How do you grip a protein surface where greasy side chains sit among charges of both signs? That is the problem posed by this site on a pyridoxamine 5'-phosphate oxidase family protein from Catenulispora. Covering its valines, isoleucines and prolines also means pushing water away from nearby acids and arginines.

The target sequence: MTEDFAQIHLAPLLRVEAMYLLGDTGVGFVICAKEGMTTRRPGIHAVERGAVVILALMTAELEKQLDDELPVTYLVEAVDEATGAGWSVSVTGPVEIVVDPVLRAHYRRTLPGFESDRGVRVLRLIPRLVDGHRFHRISAAL

The starting binder, a nanobody: DVQLQASGGGSVQAGGSLRLSCVASQNIENFFSLGWYRQVPGSQRERVALIQNNYNDYAGSVEGRFTISRDNAKNSIYLQMNNLKPEDSAVYYCRAFDFSRYWGQGTQVTVSS

Co-folded model of the target and the binder:
């Protein structure tokens, strides 16, 4: 019987694979970088015609990042606890706040929402850079 | 790449009016967002007005006084500014958002007391 310690195999994802893994809807994190620090803000997303639409809690930092025209990164990860296999996808690009009330209501209706919509904004992210990896255990311990 | 040319700035007395224009180098009909922003030296650039689809959005400080519009046949965006105040003095920039963010050159608006 083999008692190897598990090792993790990482493989890069193609853009098409990464965008497929984001799925129709899901949960992730908006990554904000300001003055050498980072924060993670929860987001609920949908992929629509190549754009990532995100329900996000606004903060002063995120508002300023958008006003400064800095790109935004959105991260989604999944791990199957039974197998230890999983993937990670990040998308980075320019972002716009959705201000049209018809579009905003549409997205709030078609996505899982936060318990409260106070401080929640709808963001539209254009994925200019898509980076992703798949990982799995390669030891005999199955 | 999209080029934006803003014009129509100038000096006016408080209470006066100006109309800003912005001409795009290509078809703007299907852009997700078109807008006007302004900046005074030492401050953040701020959103003044925005068009998304058929919805116009305004900063609270200009609502009721400014009107954004577009003419797709002329690939142009406009900002009608009425009842101008000294605090409206700034460099005004037009902006388009679709596959990226595109900025026009600024046009100066100066409102004297």
């Amino acid at each position: 019987m083999t008692e190897d310690f598990a090792q993790i195999h990482l493989a890069p994802l193609l853009r098409v694979e990464a965008m497929y893994l984001l799925g129709d809807t899901g949960v992730g994190f908006v990554i904000c970088a300001k003055e050498g620090m980072t924060t993670r803000r929860p987001g609920i997303h949908a992929v629509e015609r190549g754009a990532v639409v995100i329900l996000a809690l606004m903060t002063a930092e995120l508002e300023k990042q958008l006003d400064d025209e800095l790109p935004v990164t959105y991260l989604v990860e999944a791990v199957d606890e039974a197998t230890g296999a999983g993937w990670s996808v990040s998308v980075t690009g320019p972002v716009e706040i959705v201000v049209d009330p018809v579009l905003r209501a549409h997205y709030r209706r078609t996505l899982p929402g936060f318990e409260s919509d106070r401080g929640v904004r709808v963001l539209r992210l254009i994925p200019r850079l898509v980076d992703g990896h798949r990982f799995h255990r390669i030891s005999a311990a199955l | 790449d999209v080029q934006l040319q803003a014009s129509g700035g100038g000096s006016v007395q408080a209470g006066g009016s100006l109309r800003l224009s912005c001409v795009a180098s290509q078809n703007i009909e299907n852009f997700f967002s078109l807008g006007w922003y302004r900046q005074v030296p030492g401050s953040q650039r701020e959103r003044v007005a925005l068009i998304q689809n058929n919805y116009n959005d305004y900063a609270g400080s200009v609502e009721g006084r400014f009107t954004i519009s577009r003419d797709n046949a002329k690939n142009s965006i406009y900002l009608q500014m009425n009842n101008l105040k000294p605090e409206d003095s700034a460099v005004y920039y037009c902006r388009a958002f679709d596959f990226s963010r595109y900025w026009g050159q600024g046009t100066q608006v100066t409102v004297s007391s």

All structures and outcomes here are computed predictions, untested by experiment. Numbering runs sequentially along each chain, without an antibody scheme. Mutations are always in the binder, and each mutant is compared with the parent, the best design so far.

## S100A

Q: Does the S100A mutant hold the target more tightly?

A: Seemingly not; its predicted grip stays similar. In the binder's CDR3 loop, S100 hydrogen-bonds to target R128, which alanine only grazes. That bond appears to be worth little, and the parent stays.

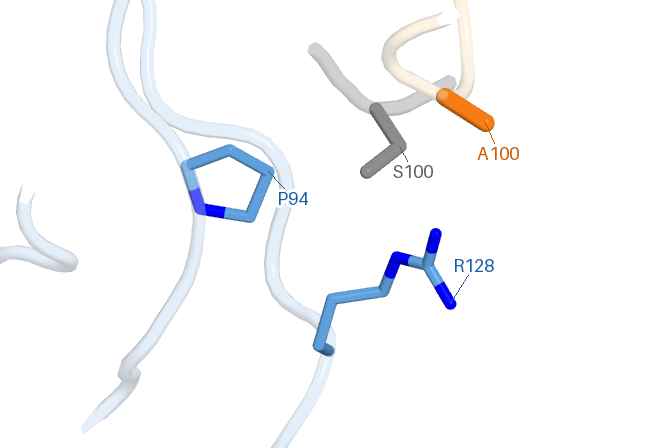
S100A near target P94 and R128, with the old side chain gray, the new one orange and target residues blue. Throughout, dashed lines are the polar contacts of just the one model drawn; only those that persist from model to model count as bonds in the text.

## F99D

Q: Would F99D be worth keeping?

A: Yes, predicted binding improves, making this the new parent. The contacts don't explain why. This CDR3 position loses its backbone hydrogen bond to target R128, aspartate only brushes target I126 and R128, and binder Q52 stops resting on target V98.

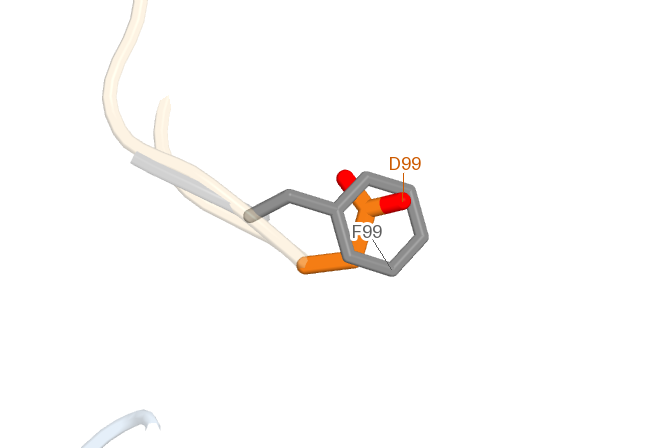
F99D, with no target residue near enough to draw.

## D98R

Q: Up, down or flat: how does D98R affect binding?

A: Up, in the model, so it joins the parent. CDR3 trades a backbone hydrogen bond to target R124 for light contact with target I126, while binder Q52 settles back against target V98. A positive charge may better suit the site's acidic residues.

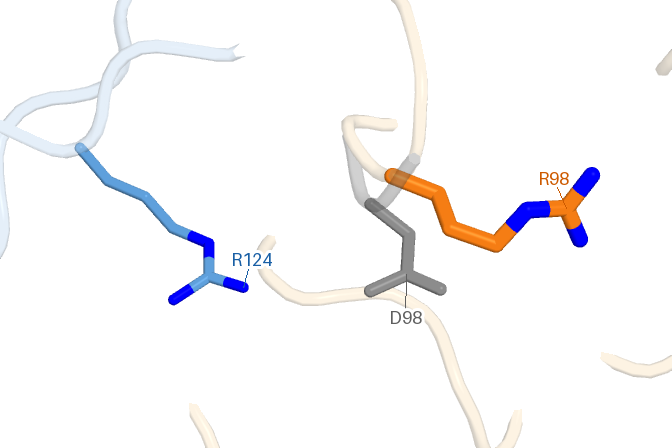
D98R beside target R124.

## N56K+D57E+S100E+R101Y

Q: Does N56K+D57E+S100E+R101Y tighten the hold?

A: Seemingly yes; predicted binding improves, and all four mutations carry forward. In CDR3, E100 turns a hydrogen bond with target R128 into a salt bridge. Binder Y101 gives up arginine's salt bridge and backbone bond to target E69, but still lies against target E69 and P94. It keeps the hydrogen bond to target V95's backbone and now packs against that residue too. Binder W103 gains a hydrogen bond to target E69.

In CDR2, position 56 still makes no lasting contact, and E57 eases away from target V99. This mutant alone cannot apportion the credit.

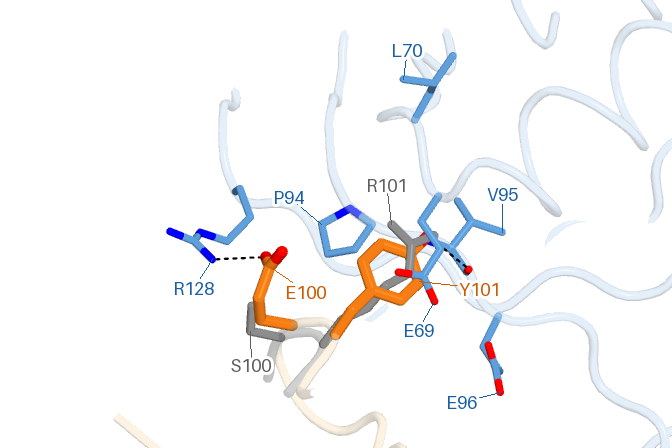
S100E+R101Y with target E69, P94, V95 and R128.

## D99P

Q: If D99P were adopted, would it earn its place?

A: No, predicted binding falls sharply. Binder D99 only skims target P94, I126 and R128, yet with proline the model finds no reliable placement for the nanobody. Proline's rigid ring may prevent the CDR3 shape that positions its neighbors.

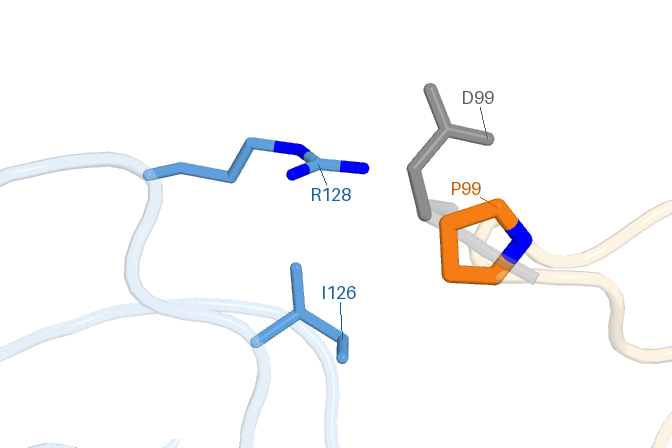
D99P near target I126 and R128.

## Y55N

Q: Does Y55N send binding up, down or nowhere?

A: Far down, by prediction. In CDR2, both residues lie against target V99, D100 and P101, but the surroundings change. Binder Q52 and N53 lose hydrogen bonds to target D100, and binder F32 leaves target L103. New salt bridges, from binder R47 to target E63 and binder E57 to target R121, don't compensate. The broad aromatic ring probably seats this loop in a way that a small amide cannot.

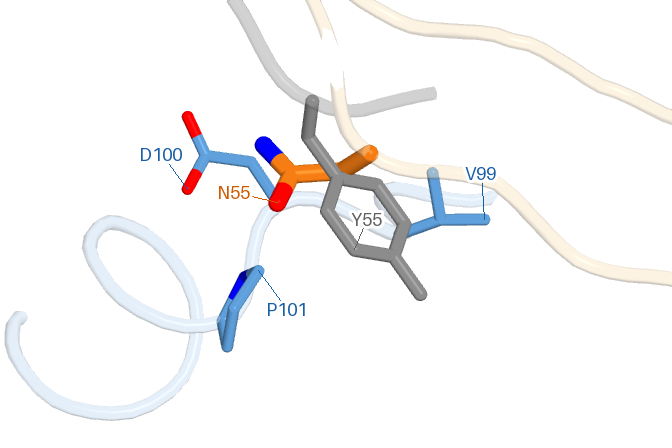
Y55N with target V99, D100 and P101.

## Y101R

Q: Does the Y101R mutant cling more tightly?

A: Seemingly not; its modelled grip loosens, so tyrosine stays. Arginine recovers its salt bridge and backbone bond to target E69 but no longer packs against target V95. This reversal isolates one of the four earlier mutations, and suggests that covering the nonpolar patch is worth more here than another charge pair.

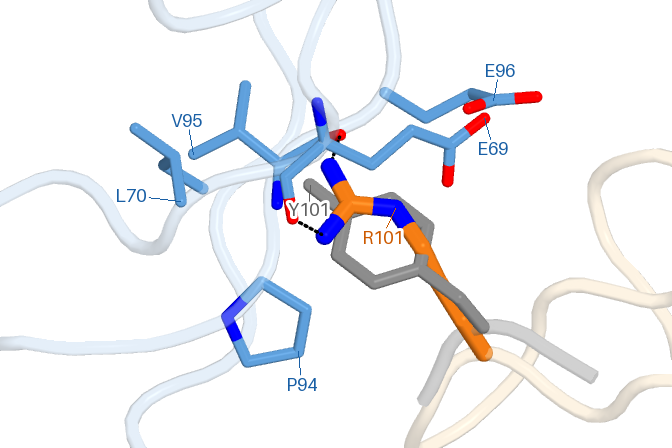
Y101R with target E69, P94 and V95.

## R98K

Q: Is R98K worth adopting?

A: Not especially; predicted binding barely changes, and the parent keeps arginine. Either side chain just brushes target I126. That fits the idea that charge matters more than shape at this CDR3 position.

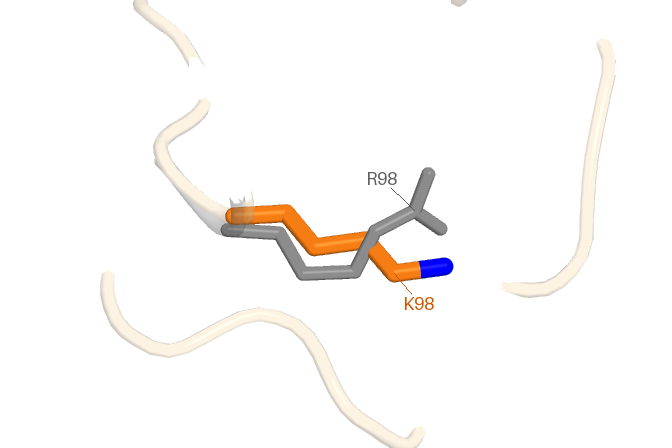
R98K, with no target residue within drawing range.

## N53G

Q: Up, down or flat with N53G?

A: Flat, as computed, leaving the parent unchanged. Glycine gives up this CDR2 residue's hydrogen bond to target D100 and makes no lasting contact of its own. Perhaps water serves that aspartate about equally well.

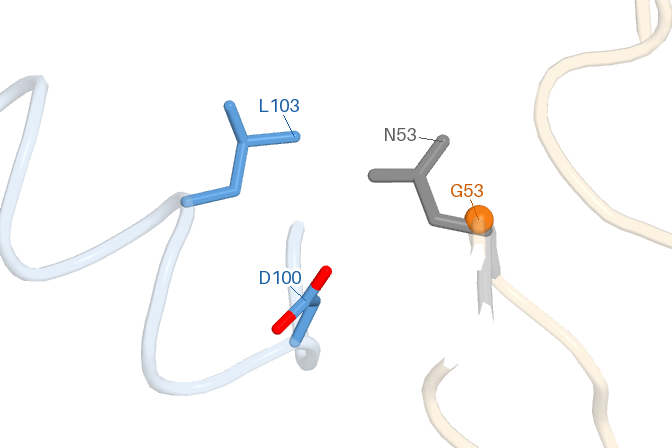
N53G near target D100 and L103.

## I28V

Q: Does I28V give a firmer hold?

A: Seemingly not; the expected grip is similar, and the parent stands. Neither residue stays in contact with the target from this CDR1 position, so trimming one carbon has little to disturb.

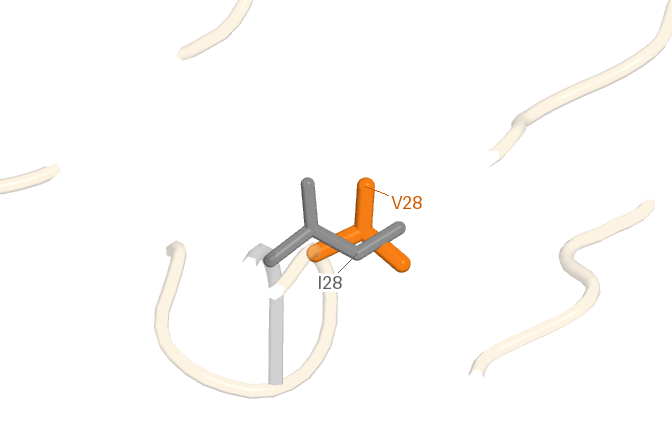
I28V, with no target residue close enough to show.

## S33I+N53H+F97I+R98K

Q: Would S33I+N53H+F97I+R98K be worth keeping?

A: No, predicted binding drops steeply, with no dependable docked structure. In the parent, S33 in CDR1 hydrogen-bonds to target E96, and F97 in CDR3 covers target P94, V95, E96 and I126. Since R98K alone is neutral and binder N53's bond seems dispensable, suspicion falls on S33I and F97I, though histidine could bring its own trouble.

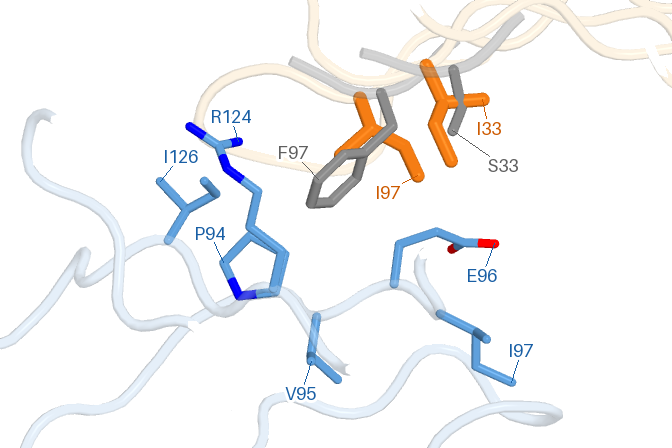
S33I+F97I with target P94, V95, E96 and I126.

## S33G+Y55W+F97V+Y101H

Q: Is binding up, down or flat for S33G+Y55W+F97V+Y101H?

A: Down by a lot, in the model. Binder G33 loses hold of target E96, and binder V97 only grazes the surface. Binder H101 lies on target P94, V95 and I126 without tyrosine's hydrogen bond, while binder W55 retains the parent's contacts. Binder Q52 gains a bond to target E96, and binder W103 loses its bond to target E69. Thinner packing may be the cost, but no single mutation can be blamed.

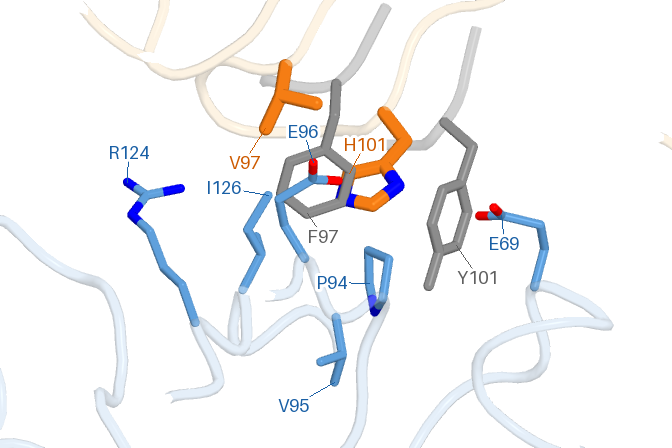
F97V+Y101H with target E69, P94, V95, E96 and I126.

## F32L+S33D+Y55H+R95Q

Q: Does F32L+S33D+Y55H+R95Q hold on more tightly?

A: Seemingly not; its predicted grip is far looser, and its placement uncertain. The parent's F32 covers target E96, V98, L103 and R124, and its R95 forms salt bridges with target E69 and E96. This mutant shrinks two aromatic side chains, removes that positive charge and puts an acid where serine meets target E96. Any of these could hurt.

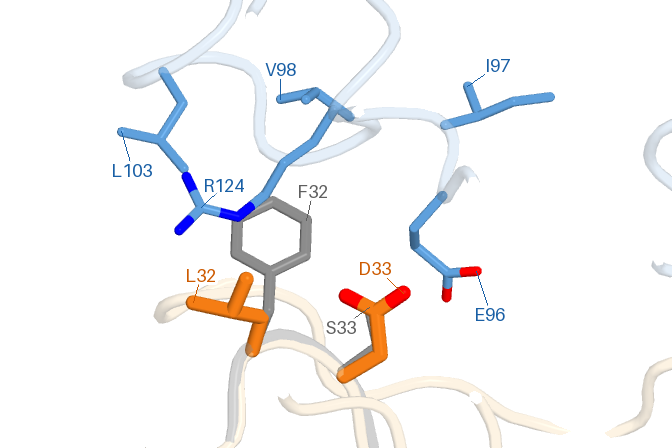
F32L+S33D laid onto the parent's pose, with target E96, V98, L103 and R124.

## R95N

Q: Would R95N be a useful addition?

A: No, computed binding declines sharply. Arginine at the base of CDR3 bridges target E69 and E96, whereas short, neutral asparagine scarcely reaches target E69, and the nanobody shifts position. Those salt bridges look like an anchor.

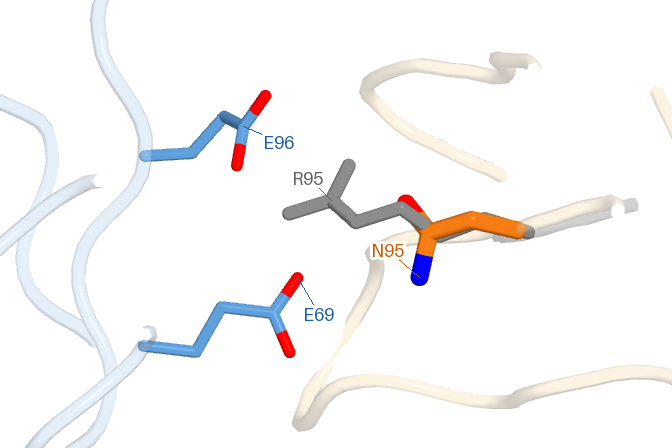
R95N with target E69 and E96.

## S33E+N53K+Y55T+R95S

Q: Up, down or flat: where does S33E+N53K+Y55T+R95S take binding?

A: Far down in the prediction, which yields no trustworthy arrangement. The binder loses both R95's charge and Y55's ring, each at a position already shown to be sensitive. Its E33 may also repel target E96, though the effects cannot be separated.

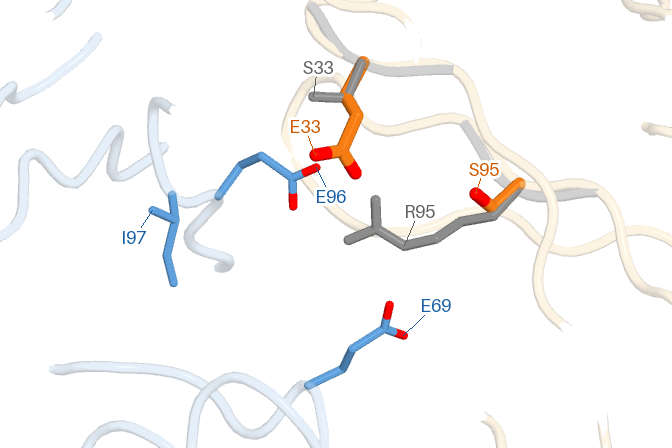
S33E+R95S laid onto the parent's pose, with target E69, E96 and I97.

## Y55W

Q: Does Y55W strengthen the hold?

A: Seemingly not; the modelled grip stays similar, and the parent keeps tyrosine. Tryptophan rests on the same target V99, D100 and P101, so either large ring appears to serve. This points to its companions as the likelier problem in S33G+Y55W+F97V+Y101H.

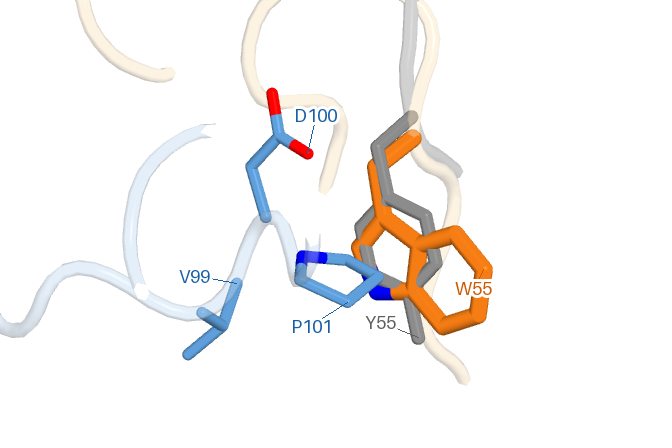
Y55W with target V99, D100 and P101.

## F32Y+N53D+D99E+E100R

Q: Is F32Y+N53D+D99E+E100R worth keeping?

A: No, predicted binding declines. Binder R100 puts a like charge near target R128 in place of a salt bridge. Binder Y32 lies on target R124 and I126, leaving target E96, V98 and L103. Target E96 also loses its salt bridge with binder R95 and its packing with binder S33.

There are gains: binder D53 leaves target D100 to pair with target R124, binder E99 engages target R128, and binder Q52 reaches target E96. Together they apparently fall short.

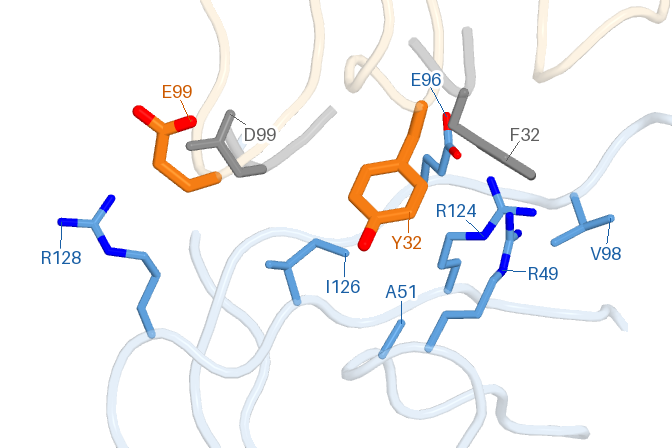
F32Y+D99E with target E96, V98, R124, I126 and R128.

## What this target wants

The best design carries N56K+D57E+D98R+F99D+S100E+R101Y. Its interface is confidently modelled, and its predicted binding is far better than the starting nanobody's.

Its sequence: DVQLQASGGGSVQAGGSLRLSCVASQNIENFFSLGWYRQVPGSQRERVALIQNNYKEYAGSVEGRFTISRDNAKNSIYLQMNNLKPEDSAVYYCRAFRDEYYWGQGTQVTVSS

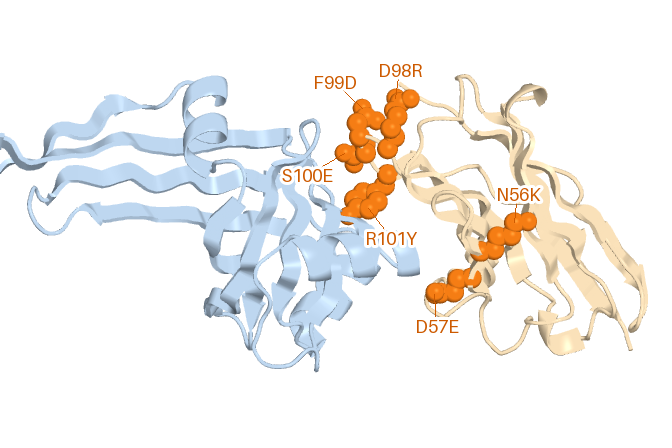
The final complex, with the target pale blue, the binder pale orange and side chains that differ from the start as orange spheres.

The predictions favor a charged anchor flanked by aromatic rings. The clearest evidence supports binder R95 pairing with target E69 and E96, tyrosine or tryptophan at binder 55 over target V99 to P101, and tyrosine at binder 101 over target P94 and V95.

Binder F32 and F97 add nonpolar cover, small polar S33 meets target E96, and binder E100 complements target R128, although support for these comes from combined mutations. Binder Q52 and W103 supply hydrogen bonds and packing but are never varied. At the fringe, the model prefers a positive residue at binder 98 and aspartate over phenylalanine at binder 99.

In the binder, the predictions argue against a short neutral residue at 95, a small amide at 55 and proline at 99. More tentatively, they disfavor bulk or acid at 33, a smaller side chain at 97 and a positive charge facing target R128.